The site posed a mixed chemical problem: a binder had to cover exposed nonpolar side chains on a strand, a helix and a loop while accommodating the carboxylates beside them. The target was a TIR domain-containing protein from Nitrosomonadaceae, and the binder was a nanobody. All structures and binding effects here were computed, not measured, and may be mistaken.

Target: MAKTNTVFVSFALKDIKHRDRLLEQLKTQQSTFSFVDMPVKQSWEPDWKKDCRAVVEGCDGVIALVTHHLLRADGQQWELRCGYDSRLPVLLLQGDSEKLPGKLPEVGEREVEAWEWDTISSFLKRL

Starting nanobody: QVQLQESGGGLVQPGGSLRLSCAASGSTSSIFMMGWYRQAPGKQRELVAAILSNGFRVYADSVKGRFTISRDNAKNTVYLQMNSLKPEDTAVYYCTAKLYGEPPRYWGQGTQVTVSS

Structure prediction before any mutation:
Amino acid sequence: MAKTNTVFVSFALKDIKHRDRLLEQLKTQQSTFSFVDMPVKQSWEPDWKKDCRAVVEGCDGVIALVTHHLLRADGQQWELRCGYDSRLPVLLLQGDSEKLPGKLPEVGEREVEAWEWDTISSFLKRL
Amino acid sequence: QVQLQESGGGLVQPGGSLRLSCAASGSTSSIFMMGWYRQAPGKQRELVAAILSNGFRVYADSVKGRFTISRDNAKNTVYLQMNSLKPEDTAVYYCTAKLYGEPPRYWGQGTQVTVSS
Repeated sequence: MAKTNTVFVSFALKDIKHRDRLLEQLKTQQSTFSFVDMPVKQSWEPDWKKDCRAVVEGCDGVIALVTHHLLRADGQQWELRCGYDSRLPVLLLQGDSEKLPGKLPEVGEREVEAWEWDTISSFLKRL
Repeated sequence: QVQLQESGGGLVQPGGSLRLSCAASGSTSSIFMMGWYRQAPGKQRELVAAILSNGFRVYADSVKGRFTISRDNAKNTVYLQMNSLKPEDTAVYYCTAKLYGEPPRYWGQGTQVTVSS
């Protein structure tokens, strides 16, 4: 199936409250997309990595909440890598108001955009 | 505690079909993903198909178009319909469930699928 109308939400476990806020925003805005994530981060476990890749590969795009926690979040780093390896559209949203470190794993030189509905809505329309 | 019971394996000719079942019992309310992995002798275990609690389905490329995963929520049971079977589908198929809590994953005992003339 070429289109699944599903978007993977990527986040560091320490940012789970930001993830909850995003999912509530998406629900309130009555999006036609479904959203999935990997709520248990077991990046050290080989079957988890295979599960995660399969789920991400089945999605139409990725929205990632990026904070400084990404620096040490092996699980989120794997999620992002899976999205890029699959050539999916990836939206990087700044998850809080804290200044991000200069270079983050799996972000590199990519733009991390402000968390605003217009940005999210525009991304979803392009899927 | 979650227990997973697979059934439906067996011997089938190339081109044939089988339907696997996996019934979950116990504390099943925290399951967010169920599916199958398979392992052939001398090979690494690989994902075959999975279904998430919201109905989203994933498949390995090698089985897309031939295998279909489905779920009966009333029975806490997932099914894998395997059509157009090939000798390379021969493996032990393991049901798995992923949970929000601890432990984060359970495995079934496995069911053998053999595709041979």

Numbering ran sequentially along each chain, not by an antibody scheme. Mutated residues always belonged to the binder, and their contact partners to the target. Each mutant was built on the best design so far, the incumbent.

## Mutant 1

Leucine went in place of Phe56 (CDR2), with arginine in place of Lys98 and phenylalanine in place of Gly101 (both CDR3). Phe56 had covered target Thr4, Thr6, Val36, Gly58 and Cys59, Lys98 had hydrogen-bonded to Gln42, and Gly101 had no steady partner. Checked in silico, this looked like a large upgrade, and it became the incumbent.

Arg98 kept the Gln42 bond, lay against Trp48 and formed salt bridges with Glu45 and Asp51. Leu56 retained only Thr4 and Gly58, and Phe101 grazed Val40. Arginine's broad guanidinium, spanning two carboxylates, offered the likeliest explanation, though no mutation was isolated.

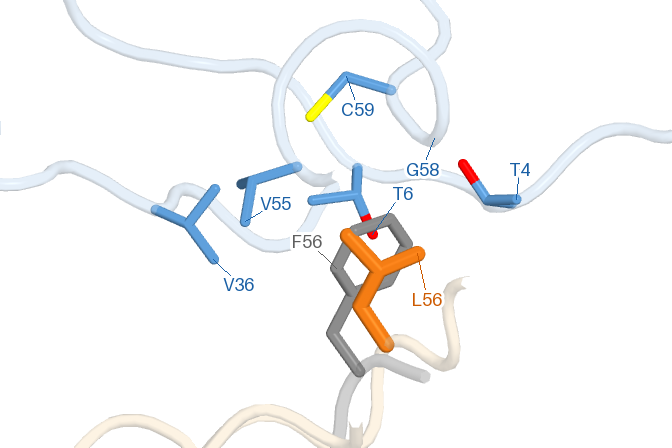
Leucine in place of Phe56 near target Thr4, Val36 and Gly58, with the old side chain gray, the new one orange and target residues blue. These views use one predicted model apiece and draw its polar contacts as dashes; the text goes by what most predictions agree on, which may be fewer bonds.

## Mutant 2

This mutant had glutamine in place of Phe32 (CDR1), serine in place of Leu52 (CDR2) and phenylalanine in place of Pro103 (CDR3). The originals had touched target Met38, Val36 with Val55, and Val40, respectively. Placed in the incumbent, the mutations shifted predicted binding very unfavorably.

No reliable pose emerged. Making two nonpolar contacts polar may have been responsible.

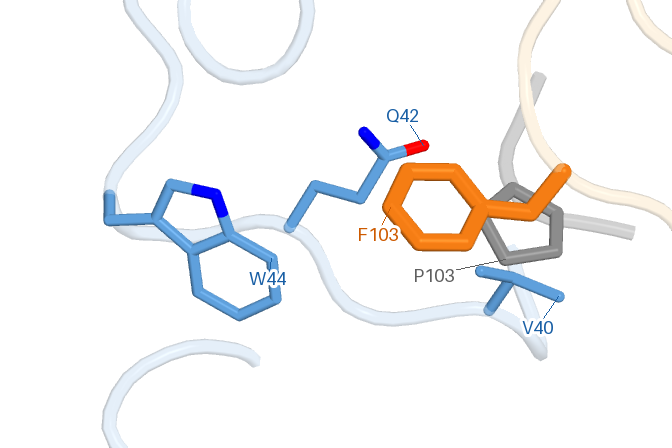
Phenylalanine in place of Pro103, near target Val40, Gln42 and Trp44.

## Mutant 3

Tyrosine went in place of both Phe32 and Pro103, which had touched target Met38 and Val40, and tryptophan in place of Arg98, the partner of Glu45 and Asp51. With these, the modelled binder held the target less firmly.

Trp98 hydrogen-bonded to Asp51 but could form neither salt bridge. Tyr32 only brushed Met38. Tyr103 reached Val40 and Gln42, apparently too little compensation for the lost charge.

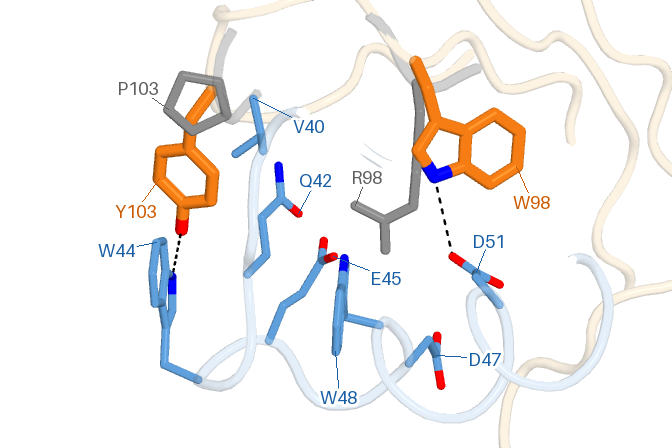
Tryptophan in place of Arg98 and tyrosine in place of Pro103, near target Val40, Glu45 and Asp51.

## Mutant 4

CDR2 received isoleucine in place of Leu52 and phenylalanine in place of Asn54, both previously against target Val36. Glutamine went in place of the salt-bridging Arg98. The variant behaved in the model as a severely compromised binder.

Ile52 kept Val55 but lost Val36, while Phe54 spread over Thr6, Ser34 and Val36. Neutral Gln98 made only glancing contacts, probably leaving the acids poorly compensated.

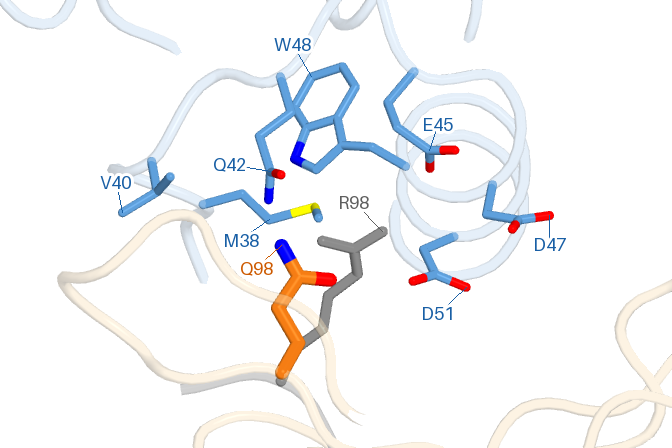
Glutamine in place of Arg98, near target Glu45, Trp48 and Asp51.

## Mutant 5

Leucine went in place of Phe32, which had rested on target Met38, and histidine in place of both Arg98 and Tyr100 (CDR3). Arg98 had bridged the acids, and Tyr100 had hydrogen-bonded to Arg19 and Asp37 while covering Pro39. Predicted association was strongly disfavored relative to the incumbent.

His98 hydrogen-bonded to Asp51, His100 lost Arg19, and Leu32 skimmed the surface. Histidine, shorter and mostly neutral, seemed a poor substitute at either position.

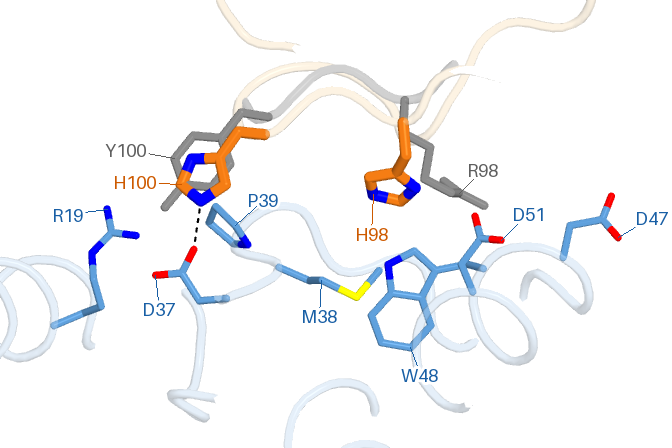
Histidine in place of Arg98 and Tyr100, near target Arg19, Asp37 and Asp51.

## Mutant 6

Phenylalanine returned in place of Leu56, which had touched target Thr4 and Gly58. Aspartate went in place of Phe101, lightly touching Val40, and of Arg105 (CDR3), paired with Asp51. There was reason to expect much weaker binding.

Phe56 covered more surface, but Asp105 had no steady partner and binder Tyr100 lost both hydrogen bonds. Adding negative charge near an acidic surface was the probable cost.

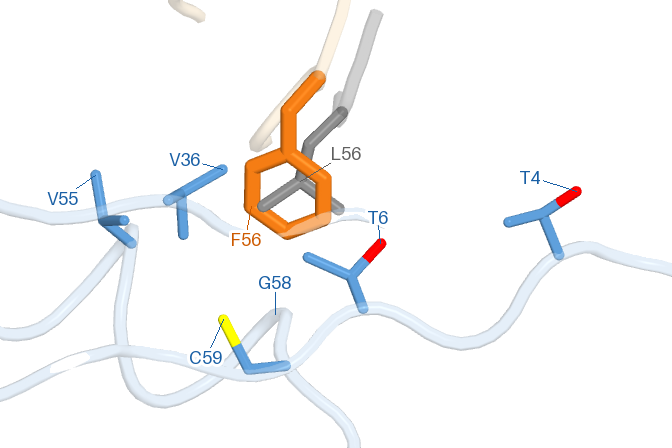
Phenylalanine in place of Leu56, near target Thr6, Val36 and Cys59.

## Mutant 7

The mutations were alanine in place of Leu52, tyrosine in place of Leu56 and lysine in place of Arg105. The leucines had covered target Val36, Val55, Thr4 and Gly58, and the arginine had paired with Asp51. Computationally, this looked like a steep downgrade.

Lys105 preserved the salt bridge, and Tyr56 hydrogen-bonded to the backbone of Val55, Gly58 and Cys59. However, little Ala52 lost Val55, and binder Tyr100 again lost its hydrogen bonds. Those losses presumably outweighed the gains.

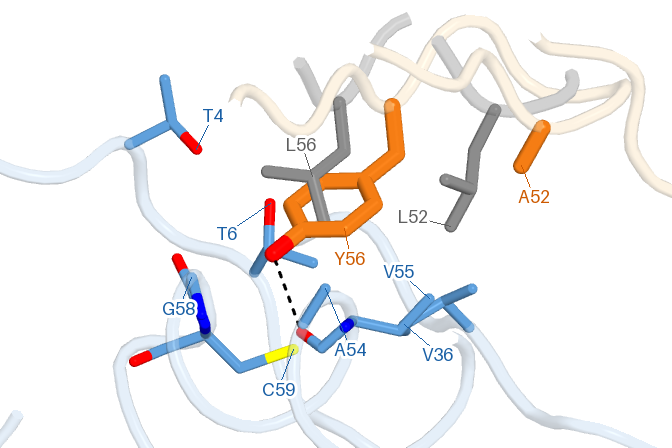
Tyrosine in place of Leu56 and alanine in place of Leu52, near target Val36, Val55 and Gly58.

## Mutant 8

Isoleucine went in place of Thr28 (CDR1), glycine in place of Pro104 (CDR3) and lysine in place of Arg105. Only Arg105 had a steady partner, target Asp51. Introduced into the incumbent, the set shifted predicted binding favorably, and all three were carried forward.

The Gly104 backbone hydrogen-bonded to Gln42, which Arg98 released. Lys105 kept Asp51, Ile28 stayed off the interface, and binder Asn54 gained hydrogen bonds to Thr6 and Ser34. Removing proline's ring may have let the loop settle, though credit could not be assigned.

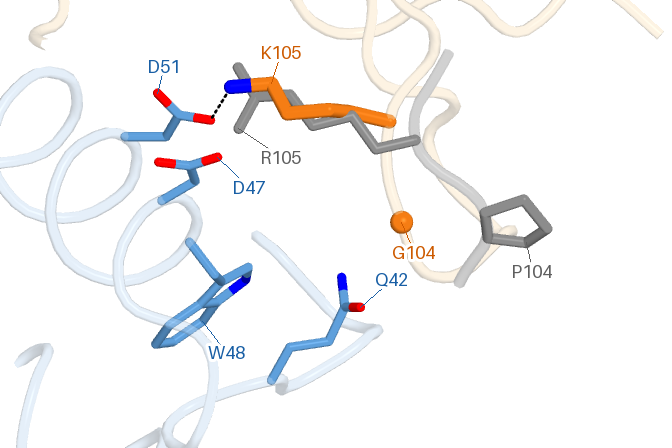
Lysine in place of Arg105 and glycine in place of Pro104, near target Gln42 and Asp51.

## Mutant 9

Arginine went in place of Leu52, serine in place of Arg98 and tyrosine in place of Phe101. These had covered target Val55, bridged the acids and grazed Val40, respectively. The resulting binder was predicted to hold the target far less firmly.

It could not be placed with confidence. Plausibly, charge had been removed where it was useful and added against a nonpolar patch.

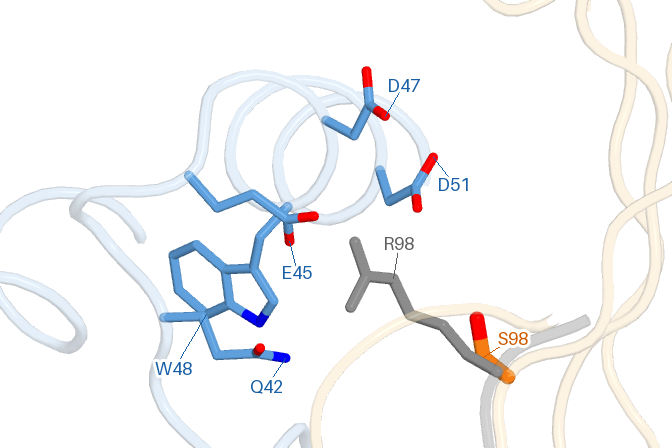
Serine in place of Arg98 near target Glu45 and Asp51, with the mutant laid onto the incumbent's pose.

## Mutant 10

This mutant carried threonine in place of Leu52, aspartate in place of Leu56 and tryptophan in place of Arg98. The leucines had touched target Val55, Thr4 and Gly58, and the arginine Glu45, Trp48 and Asp51. It behaved as a badly compromised binder in the prediction.

The pose moved, with Asp56 hydrogen-bonding to the Phe35 backbone and Thr52 and Trp98 scarcely engaged. Losing nonpolar and charged anchors together probably allowed the slide.

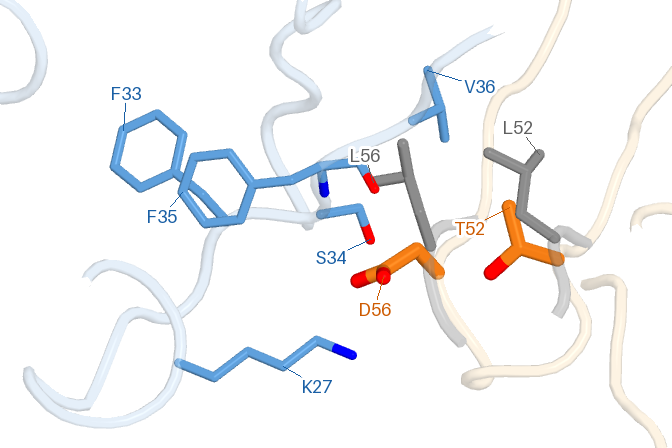
Aspartate in place of Leu56 and threonine in place of Leu52 near target Ser34, Phe35 and Val36, with the old binder laid onto the new pose.

## Mutant 11

Methionine went in place of Leu52, leucine in place of Asn54 and valine in place of Tyr100. Leu52 had touched target Val55, while Asn54 had hydrogen-bonded to Thr6 and Ser34, and Tyr100 to Arg19 and Asp37. Computed association was disfavored relative to the incumbent.

Met52 covered both Val36 and Val55, but Leu54 and Val100 hardly reached the target. Their side chains could not hydrogen-bond, which likely explained the decline.

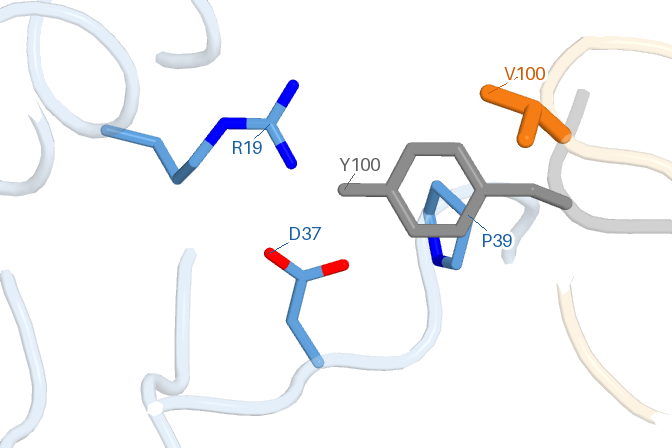
Valine in place of Tyr100, near target Arg19, Asp37 and Pro39.

## Mutant 12

Lysine went in place of Arg57 (CDR2), glycine in place of Arg98 and arginine in place of Lys105. Arg57 had no steady partner, whereas the other two had shared target Asp51. Binding was expected to be much weaker.

Lys57 remained unengaged and Arg105 kept the salt bridge, but Gly98 contacted nothing steadily, and binder Asn54 lost its contacts. With the other mutations conservative, this pointed most clearly to Arg98.

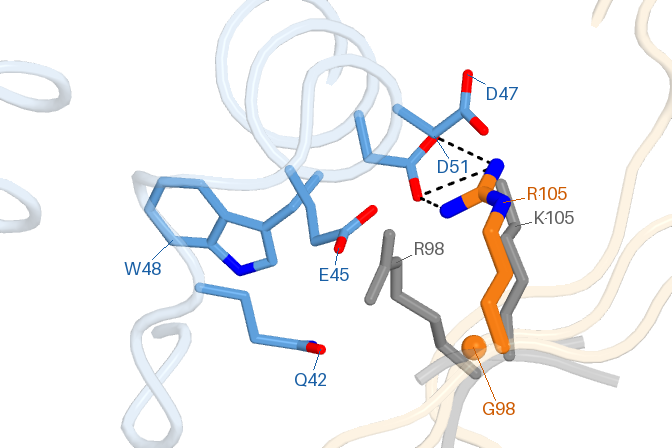
Glycine in place of Arg98 and arginine in place of Lys105, near target Glu45, Trp48 and Asp51.

## Mutant 13

Aspartate went in place of Phe32, then against target Met38 and Val55. Isoleucine went in place of both Leu52 and Leu56, which had covered Val55, Thr4 and Gly58. Checked in silico, this looked like a major downgrade.

The pose was unresolved. A carboxylate facing nonpolar residues was one suspect, and isoleucine's branching near the backbone another.

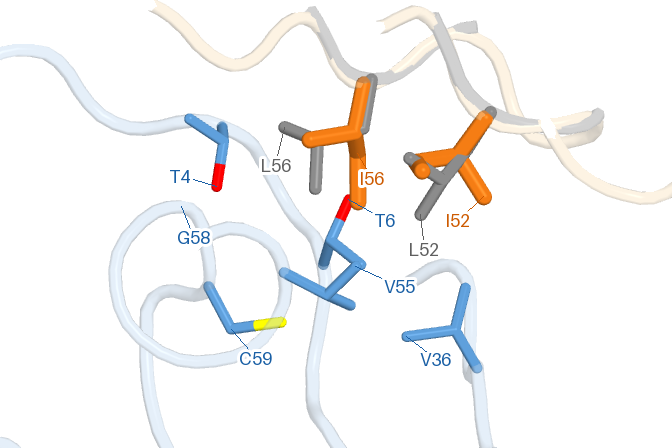
Isoleucine in place of Leu56 and Leu52 near target Thr4, Val55 and Gly58, with the mutant laid onto the incumbent's pose.

## Mutant 14

The mutations were serine in place of Leu56, methionine in place of Val58 (CDR2) and leucine in place of Arg98. The originals had met target Thr4 and Gly58, Ala54, and the two acids, respectively. In the incumbent, they shifted modelled binding sharply for the worse.

No dependable pose was available to explain this, although leucine could not have supplied arginine's salt bridges.

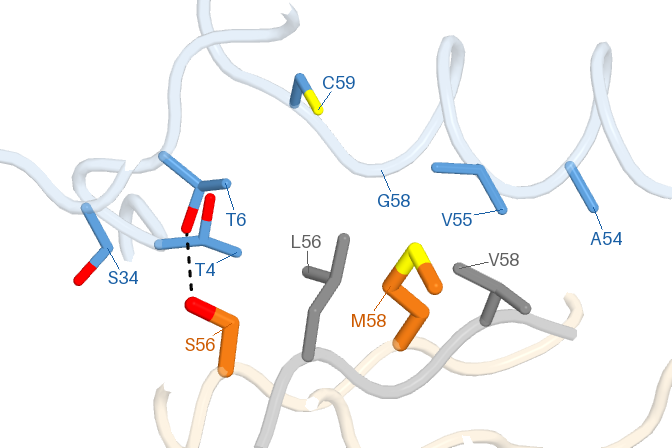
Serine in place of Leu56 and methionine in place of Val58, near target Thr4, Ala54 and Gly58.

## Mutant 15

Isoleucine went in place of Val58, glutamine in place of Arg98 and phenylalanine in place of Glu102 (CDR3). Val58 had touched target Ala54, Arg98 had bridged the acids, and Glu102 had brushed Val40. With these, the binder was predicted to hold the target less firmly.

Ile58 added Val55 and Phe102 remained peripheral. Gln98 again engaged only faintly, so the missing salt bridges probably outweighed the extra packing.

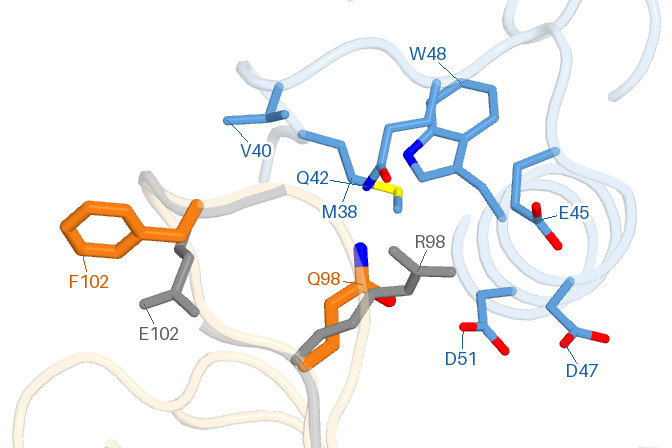
Glutamine in place of Arg98 and phenylalanine in place of Glu102, near target Val40, Glu45 and Asp51.

## What the predictions favored

Mutant 8 was the best overall, with a confidently modelled interface and predicted binding far better than the start. It carried Ile28, Leu56, Arg98, Phe101, Gly104 and Lys105.

Final nanobody: QVQLQESGGGLVQPGGSLRLSCAASGSISSIFMMGWYRQAPGKQRELVAAILSNGLRVYADSVKGRFTISRDNAKNTVYLQMNSLKPEDTAVYYCTARLYFEPGKYWGQGTQVTVSS

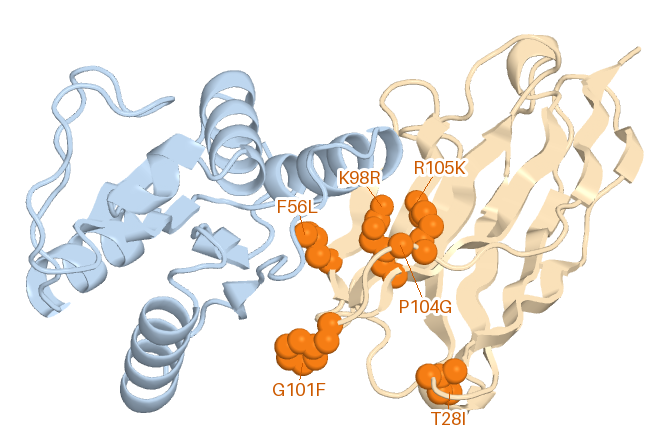
The final complex, with the target pale blue, the binder pale orange and side chains differing from the start as orange spheres.

Because mutations always came in threes, each preference remained an inference. The predictions most consistently favored positive charge facing the target's acids: arginine at binder position 98 for Glu45 and Asp51, and lysine or arginine at 105 for Asp51. The binder's framework Tyr37 and Arg45, never varied, also engaged Asp51 and Asp47, respectively.

Around target Met38, Val55 and Gly58, the predictions favored nonpolar cover from binder Phe32, Leu52 and Leu56. At the edges, they favored hydrogen bonds from binder Asn54 to Thr6 and Ser34, Tyr100 to Arg19 and Asp37, and the Gly104 backbone to Gln42. They argued against neutral residues at 98, acids in place of interface residues, small or polar side chains at 52, and extra packing bought at the expense of salt bridges or hydrogen bonds.